# Antibody mutants against a Paenibacillus pyridoxamine 5'-phosphate oxidase family protein

The target is a pyridoxamine 5'-phosphate oxidase family protein from Paenibacillus: MDYVQGFKEIMEVSGHLALATSADNKPNVRVMSHFYDADQGIVYVSTFKQSPKTAEFAANDKIAFTTLPEAATGRLVRVTDATVKKSEHSVYDLEAGFTKNNPSFAFTLKEAGPMFEVYEFHFNEAIVTMGHMQMETITL

The starting antibody Fv, with its heavy chain (HC) and light chain (LC) each numbered sequentially, is: VH: QVQLQESGPGLVKPSQTLSLTCSFSGFPYDPDFSIIGWIRQPSGKGLEWLAHILLRGSIYYNPSLKSRLTISKDTSKNQVSLKITSVTAADTAVYFCAHHHLVFLDSNYWGQGTLVTVSS VL: DIQMTQSTSSLSASVGDRVTITCRASQSIDKALNWYQQKPGKAVKLLIYYTDKLQSGVPSRFSGSGSGTDYTLTISSLQQEDFATYFCQQYSLSSATFGQGTKLEIK

Predicted complex (target, then binder):
Amino acid sequence: MDYVQGFKEIMEVSGHLALATSADNKPNVRVMSHFYDADQGIVYVSTFKQSPKTAEFAANDKIAFTTLPEAATGRLVRVTDATVKKSEHSVYDLEAGFTKNNPSFAFTLKEAGPMFEVYEFHFNEAIVTMGHMQMETITL
Amino acid sequence: QVQLQESGPGLVKPSQTLSLTCSFSGFPYDPDFSIIGWIRQPSGKGLEWLAHILLRGSIYYNPSLKSRLTISKDTSKNQVSLKITSVTAADTAVYFCAHHHLVFLDSNYWGQGTLVTVSS
Amino acid sequence: DIQMTQSTSSLSASVGDRVTITCRASQSIDKALNWYQQKPGKAVKLLIYYTDKLQSGVPSRFSGSGSGTDYTLTISSLQQEDFATYFCQQYSLSSATFGQGTKLEIK
Repeated sequence: MDYVQGFKEIMEVSGHLALATSADNKPNVRVMSHFYDADQGIVYVSTFKQSPKTAEFAANDKIAFTTLPEAATGRLVRVTDATVKKSEHSVYDLEAGFTKNNPSFAFTLKEAGPMFEVYEFHFNEAIVTMGHMQMETITL
Repeated sequence: QVQLQESGPGLVKPSQTLSLTCSFSGFPYDPDFSIIGWIRQPSGKGLEWLAHILLRGSIYYNPSLKSRLTISKDTSKNQVSLKITSVTAADTAVYFCAHHHLVFLDSNYWGQGTLVTVSS
Repeated sequence: DIQMTQSTSSLSASVGDRVTITCRASQSIDKALNWYQQKPGKAVKLLIYYTDKLQSGVPSRFSGSGSGTDYTLTISSLQQEDFATYFCQQYSLSSATFGQGTKLEIK
């Protein structure tokens, strides 16, 4: 079982993740559109400027996330130790990435692109699930 | 589980203000991009969009009805409300609230609707 | 503002037929168009979003196409459960207008 290859395959096609945040000992979670830049090892997300989640990021830059389970295989990637920082890229700089696995994001950009800013998730480890009871932590 | 539930008066007299409330819960997606809207359907007729609100605050109305409509939100209660002033029999309809998402365009949920009759 | 026209208000067809329902926008809407199904006494059901994307759980016999101002919903082989009213909707941040509906009746 090649969990590093599994990680690459899952992240290549993933378009959605559940993002966990915490501020003042209060957790929060939501599903977001995202993409993974394999060359840099960075997950990018976009959100509205001054969203409540951006205040959560500022209060505590420690975040966790999971991709959604693949419909056919149940494979997923979970990251429990990541940091978030505001990207210097605009959402337009990264349009190709955001639309690759979510083509309808082009509509989102057209309707509300000027309202967005981009965040980066940085991490060194991931927990890769390849199937029932087939799970391993990898170092990146 | 996503749920939307309309609440309304059932019966309203002509010239009065019709008030509707949509209570919602269970959205797994980022609520910043959620849009709650109102649609009505008179008996035997089509769907008419009335208004919607982006939960982050932007408000949009059907221009043909705008002078009579007020949409508002109470995020602490997970509610969106619609008021229609100076009602007539033409406002008799089933009123639906519906959710749409600006990012996840397949995220589309409708309430069951509430009948409002305008009659003396 | 944007108006949506479904020129055919009623359409008769038989089980197994290929059915096409049309919708025209008063100005270009850049594929931001949904199709809905409604049966009497039932909730409104999304079939197709963003012109041609099939909603989860909707049979593959439903398809959408179009660009600019002209859009179509196609049912490739009509089934008994497909007799219903079909609405198109233009959707944007500022607007969410519906066509008048096309009632699909059994021949």

All structures and binding outcomes here are computed predictions, and none has been measured.

## CDR-H3 and the surrounding loops

The first mutant carries HC F104N in CDR-H3, where HC Phe104 lies against target residues His16, Val31, Met32 and Ser33. This variant is predicted to gain a great deal of affinity. HC Asn104 hydrogen-bonds to His16 (residues without a chain label are the target's), while HC Tyr29 gains contact with His16 and HC Leu102 with Phe48 and Phe116. LC Tyr50 leaves Phe107. A compact amide probably suits the polar histidine and lets its neighbours settle. This mutant becomes the template, the best design so far, on which further mutations are made.

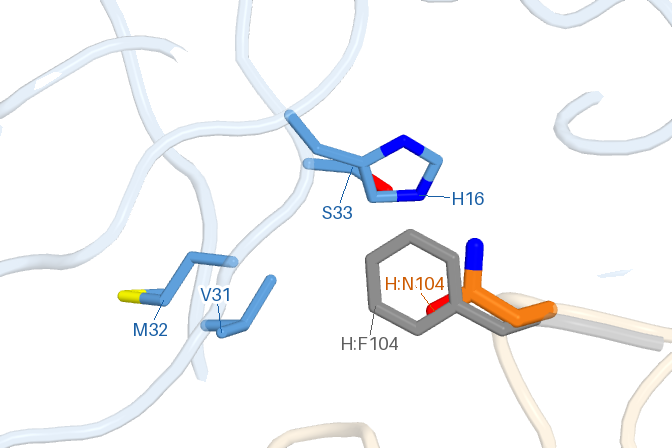
HC F104N near His16, Val31, Met32 and Ser33, with the old side chain gray, the new one orange and target residues blue. These views use one predicted model apiece and draw its polar contacts as dashes; a bond that most other predictions lack is treated as absent in the text.

Next, HC R56Y is paired with LC S92F. In CDR-H2, HC Arg56 hydrogen-bonds to the Gln50 backbone and rests on Pro52; in CDR-L3, LC Ser92 grazes Phe107 and Glu111. Were the binder to take on both, the predicted result would be a large loss of binding. HC Tyr56 keeps Pro52 but lacks the hydrogen bond, and HC Leu102 loses Phe116. LC Phe92 makes fuller contact with Phe107 and Glu111, apparently without making up for these losses.

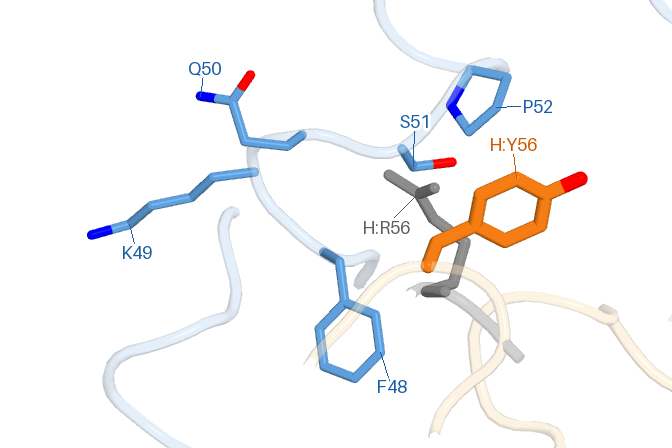
HC R56Y beside the target stretch from Phe48 to Pro52.

Another mutant combines HC D32Y, HC N104L and LC Y91V. In the template, HC Asp32 of CDR-H1 hydrogen-bonds to Ser51 and forms a salt bridge with Lys53, HC Asn104 bonds to His16, and LC Tyr91 of CDR-L3 meets Phe107. In summary, the prediction is a major setback. The antibody cannot be placed reliably, so there are no new contacts to read. Removing polar partners may be responsible, but this mutant cannot separate the mutations.

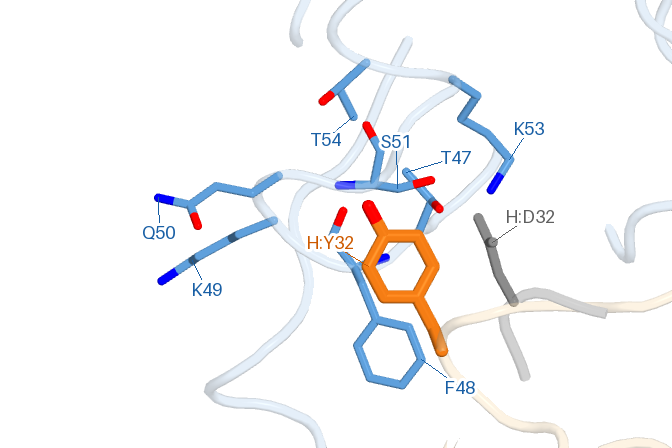
HC D32Y, overlaid on the template's pose, near target Phe48, Ser51 and Lys53.

HC N104L alone replaces the amide that bonds to His16 with a hydrocarbon of similar size. For this variant, predicted affinity declines sharply. HC Leu104 touches His16 but cannot hydrogen-bond through its side chain, and HC Tyr29 loses that histidine. Since size changes little, polarity seems to matter here.

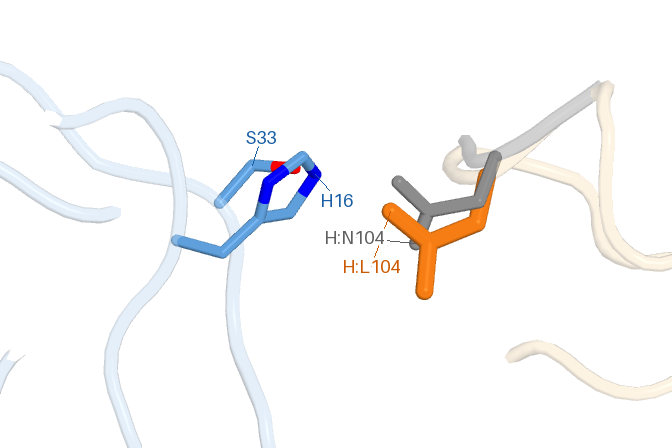
HC N104L with target His16 and Ser33.

HC D32M, HC L102Q and LC S92F come together. HC Asp32 engages Ser51 and Lys53, and LC Ser92 skims Phe107 and Glu111. In CDR-H3, HC Leu102 nestles against Phe48 and Phe116 while its backbone bonds to Thr108. Following these mutations, the target is expected to be bound far more weakly than by the template. No dependable arrangement of the complex emerges. Losing the salt bridge and putting a polar group among aromatic rings are both plausible costs.

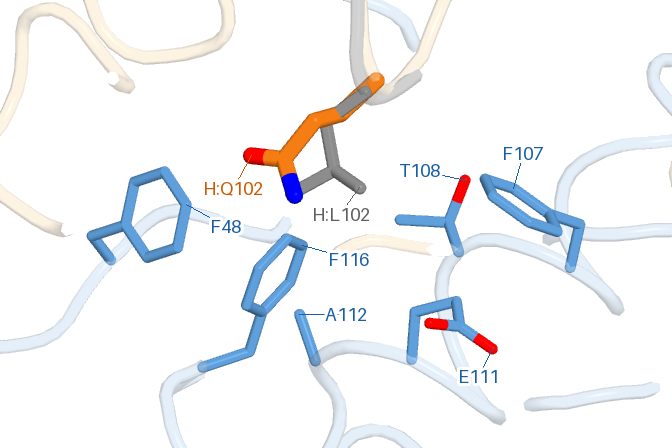
HC L102Q, overlaid on the template's pose, among target Phe48, Thr108 and Phe116.

## CDR-H1 and CDR-L3

HC D32H changes only the aspartate that pairs with Ser51 and Lys53. This variant's computed affinity for the target decreases greatly, and its position on the target becomes uncertain. Histidine can form hydrogen bonds but offers lysine no negative charge, which suggests that the carboxylate is important.

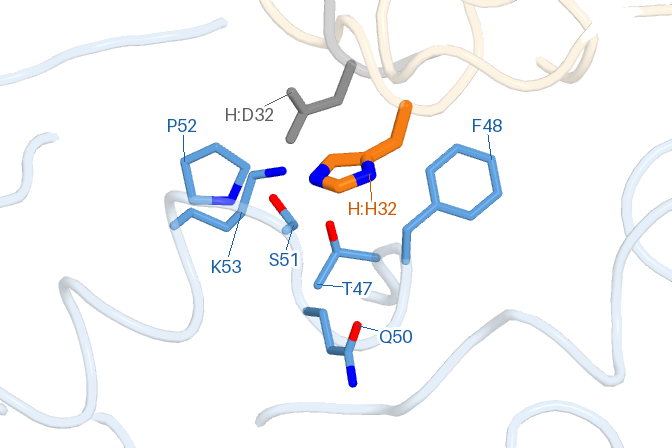
HC D32H, superimposed on the template's pose, beside target Ser51, Pro52 and Lys53.

LC L93Y alters CDR-L3, where LC Leu93 lies along Glu111 and hydrogen-bonds to it through its own backbone. The variant is predicted to lose much of its affinity. The modelled placement is too uncertain to assign contacts. Tyrosine has the same backbone groups, but its larger ring may keep the loop from presenting them to Glu111.

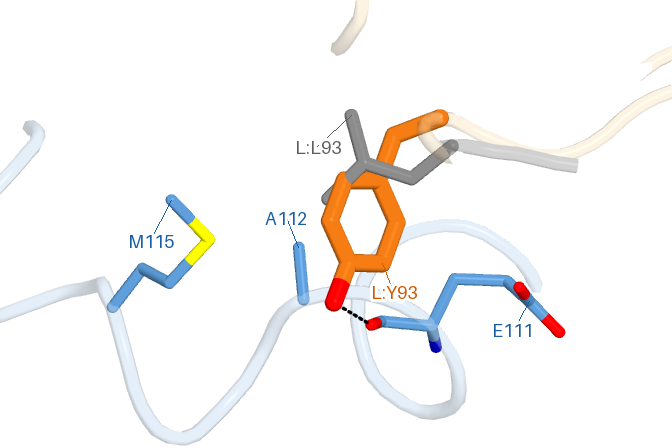
LC L93Y near target Glu111, Ala112 and Met115.

HC Y29F, HC D32E and LC Y91F are all chemically conservative. HC Tyr29 in CDR-H1 contacts His16 and Val31, HC Asp32 holds Ser51 and Lys53, and LC Tyr91 touches Phe107. Were the binder to adopt all three, a severe loss of binding would be expected. HC Glu32 keeps the aspartate's partners and adds Thr47 and Phe48, and LC Phe91 retains Phe107. However, HC Phe29 loses His16, HC Phe33 loses Thr47, and HC Asp30 loses both Arg30 and its backbone bond with Val31. CDR-H1 appears to shift, though no single mutation can be blamed from this mutant.

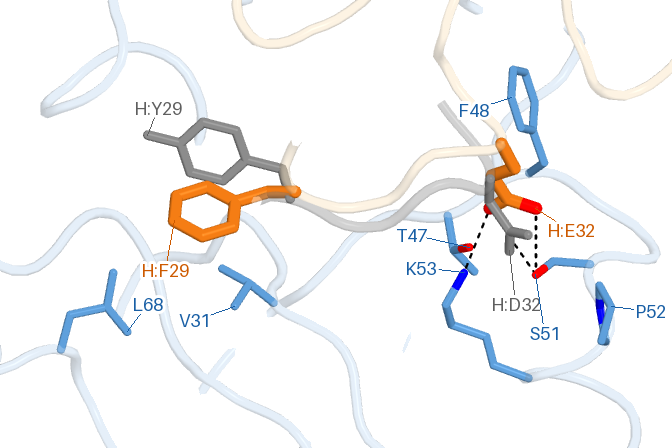
HC D32E and HC Y29F with target Val31, Thr47, Phe48, Ser51 and Lys53.

## Around target His16, Lys53 and Met115

HC N104V puts a small, branched side chain in place of the asparagine bonded to His16. For this variant, modelled affinity declines steeply. HC Val104 only brushes His16 and Ser33, and HC Leu102 loses Phe116. As with leucine, being smaller than phenylalanine seems insufficient without a polar group.

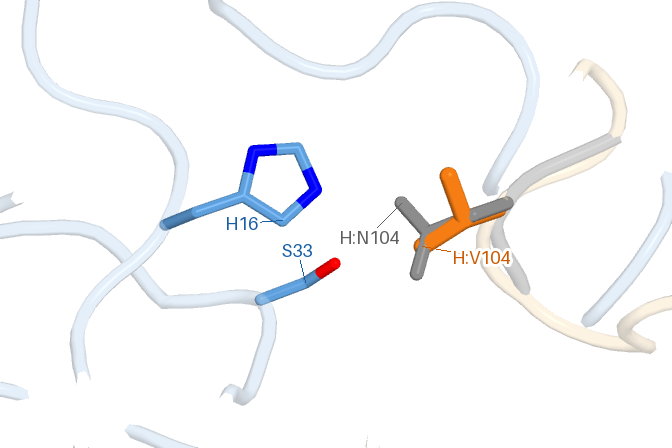
HC N104V beside target His16 and Ser33.

HC D32Y now appears alone, replacing the partner of Ser51 and Lys53. Following this mutation, the target is predicted to be bound much less well than by the template, and no trustworthy binding geometry is found. Like histidine, tyrosine brings a ring and no negative charge, so lost charge, added bulk or both may explain the result.

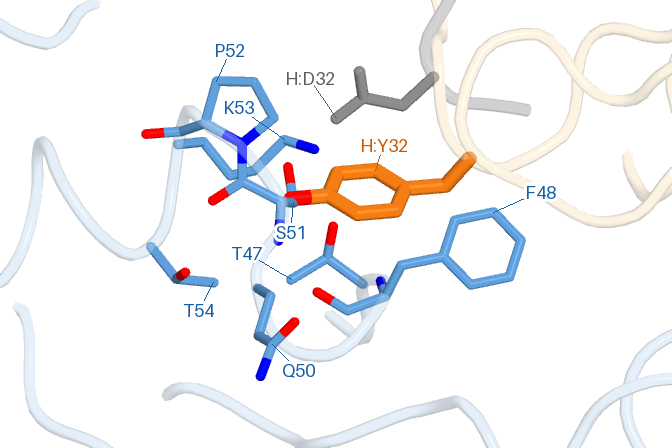
HC D32Y, superimposed on the template's pose, with target Thr47, Phe48, Ser51 and Lys53.

HC N104Y exchanges the amide facing His16 for an aromatic ring bearing a hydroxyl. This variant's predicted affinity decreases substantially. HC Tyr104 contacts His16, Val31 and Met32 and hydrogen-bonds to the backbone of Val31, Met32 and Ser33. Yet HC Tyr29 loses His16 and HC Leu102 loses Phe48 and Phe116, the very contacts that arrived with asparagine. A large ring here probably makes its own contacts at its neighbours' expense.

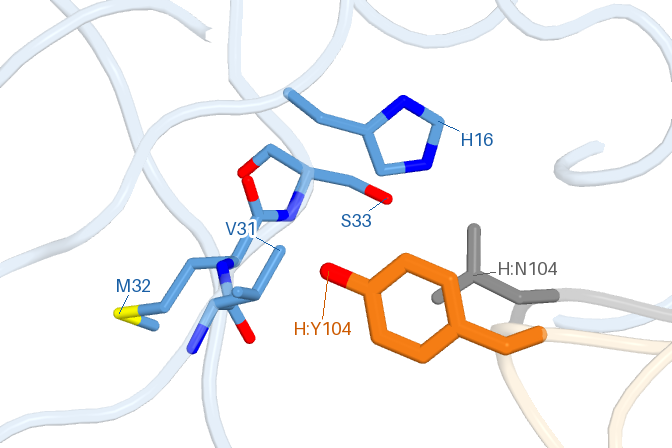
HC N104Y against target His16, Val31, Met32 and Ser33.

HC S58F enlarges a CDR-H2 serine that has no consistent contact with the target. The variant is predicted to keep about the same affinity, and the template stays as it is. HC Phe58 reaches Met115, a reasonable hydrophobic pairing that seems to add little.

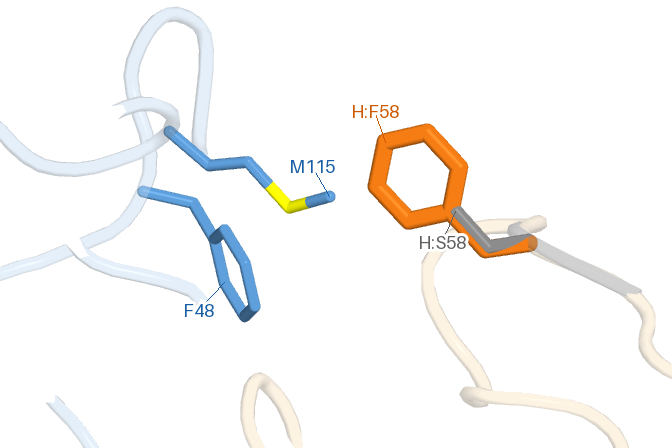
HC S58F with target Phe48 and Met115.

## The heavy-chain loops and CDR-L2

HC P28V, HC Y29N and HC L105I span CDR-H1 and CDR-H3. HC Pro28 lightly touches Val31, HC Tyr29 rests against His16 and Val31, and HC Leu105 meets Ser104 and Phe107. Taken together, they amount to a large predicted setback. HC Asn29 and HC Ile105 keep the same partners, while HC Val28 makes no lasting contact. HC Asp30 loses Arg30 and its salt bridge with Lys53, and HC Asp32 loses its bond to Ser51. Disturbance of these CDR-H1 acids is a likely cause, whichever mutation produces it.

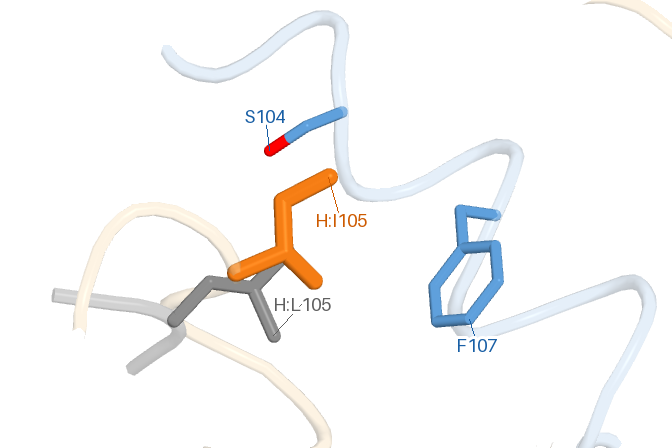
HC L105I beside target Ser104 and Phe107.

HC Y29F alone removes just the hydroxyl from the ring touching His16 and Val31. For this variant, computed affinity declines sharply. HC Phe29 still touches both residues, so the contacts do not explain the drop. The result does suggest that this mutation could account for the loss in the earlier conservative trio.

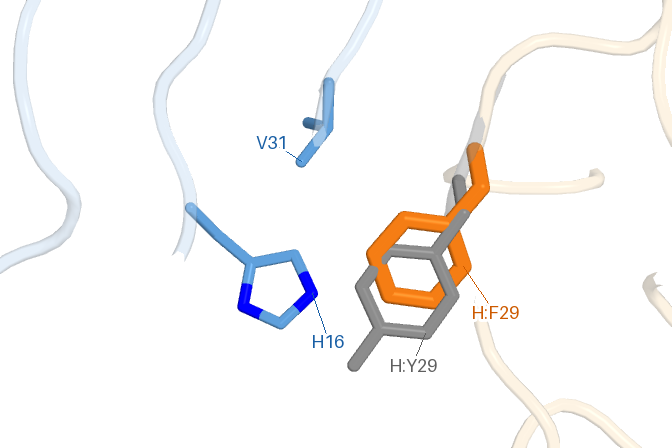
HC Y29F with target His16 and Val31.

HC R56Y by itself replaces the arginine that meets Pro52 and bonds to the Gln50 backbone. Following this mutation, the target is expected to be bound less well than by the template. HC Tyr56 stays on Pro52 without the hydrogen bond, a plausible cost. CDR-H3 also adjusts, gaining contacts at Ser104 and Thr108 while HC Leu102 loses Phe116. The loss is milder than in the pairing with LC S92F, implying that the light-chain mutation adds harm there.

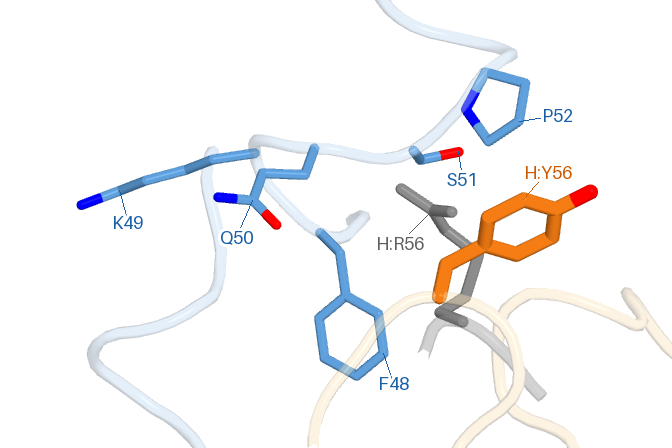
HC R56Y near target Lys49, Gln50 and Pro52.

HC P28I, HC D106E and LC K53L alter CDR-H1, CDR-H3 and CDR-L2. HC Pro28 grazes Val31, while HC Asp106 and LC Lys53 have no persistent target contact. This variant's predicted affinity increases, and it becomes the template. The new side chains make only light contact: HC Ile28 with Val31, HC Glu106 with His16, and LC Leu53 with Pro103 and Ser104. LC Tyr50 gains Pro103 and Phe107, and HC Arg56 bonds to the Lys49 backbone. Better seating of CDR-L2 against the target helix may contribute, but the credit cannot be divided.

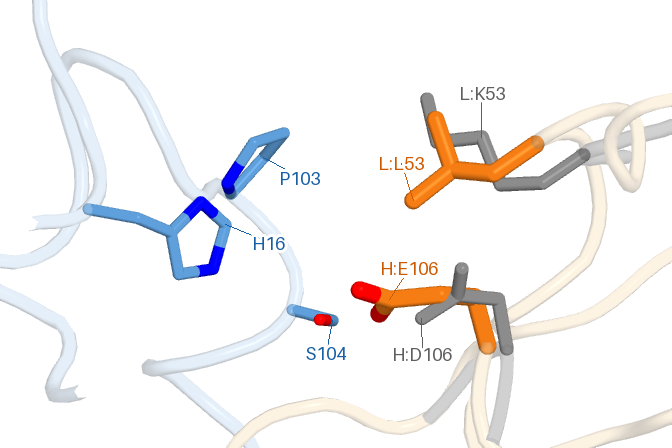
LC K53L and HC D106E with target His16, Pro103 and Ser104.

On this template, HC D32E is combined with HC S58D. HC Asp32 pairs with Ser51 and Lys53, whereas HC Ser58 has no regular partner. Were the binder to take on both, the predicted result would be improved binding, so both are kept. HC Glu32 preserves the hydrogen bond and salt bridge and also lies against Phe48 and Ser51. HC Asp58 just reaches Met115, and HC Arg56 gives up its bond to Lys49. Extra reach with the same charge may help, although neither mutation is tested alone.

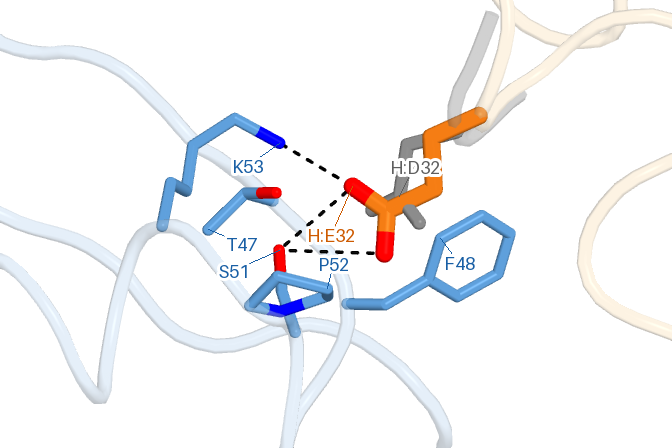
HC D32E among target Phe48, Ser51 and Lys53.

## The interface as a whole

The best design carries HC P28I, HC D32E, HC S58D, HC F104N, HC D106E and LC K53L, and is predicted to bind far better than the start, with a confidently modelled interface.

Its sequence is: VH: QVQLQESGPGLVKPSQTLSLTCSFSGFIYDPEFSIIGWIRQPSGKGLEWLAHILLRGDIYYNPSLKSRLTISKDTSKNQVSLKITSVTAADTAVYFCAHHHLVNLESNYWGQGTLVTVSS VL: DIQMTQSTSSLSASVGDRVTITCRASQSIDKALNWYQQKPGKAVKLLIYYTDLLQSGVPSRFSGSGSGTDYTLTISSLQQEDFATYFCQQYSLSSATFGQGTKLEIK

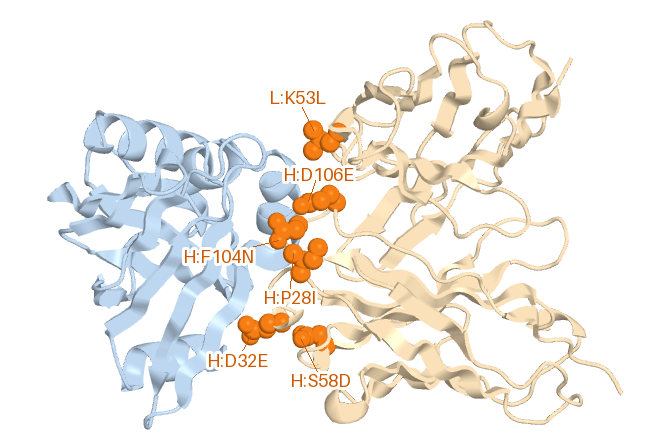
The whole final complex, with the target pale blue, the binder pale orange and side chains that differ from the start as orange spheres.

The predictions favor a compact polar side chain facing His16 and Ser33: HC Asn104 outperforms phenylalanine, leucine, valine and tyrosine. They also favor an acid at HC position 32 for Ser51 and Lys53, and tyrosine over phenylalanine at HC position 29. HC Asp30 supports this loop by pairing with Lys53 and the Val31 backbone, and arginine is preferred to tyrosine at HC position 56.

The target's aromatic surfaces are met by hydrophobic side chains. HC Phe33 and HC Leu102 cover Phe48 and Phe116, HC Val103 meets Phe105 and Phe116, and HC Leu105, LC Ala32, LC Tyr50 and LC Tyr91 surround Phe107. Further along that helix, LC Asp30 pairs with Lys110 and LC Leu93 holds Glu111.

The predictions argue against rings at HC positions 32 and 104, tyrosine at LC position 93, and probably phenylalanine at LC position 92. They leave more freedom at lightly engaged sites such as HC positions 28, 58 and 106 and LC position 53, and tend to favor changes that keep the neighbouring CDR-H1 and CDR-H3 contacts intact.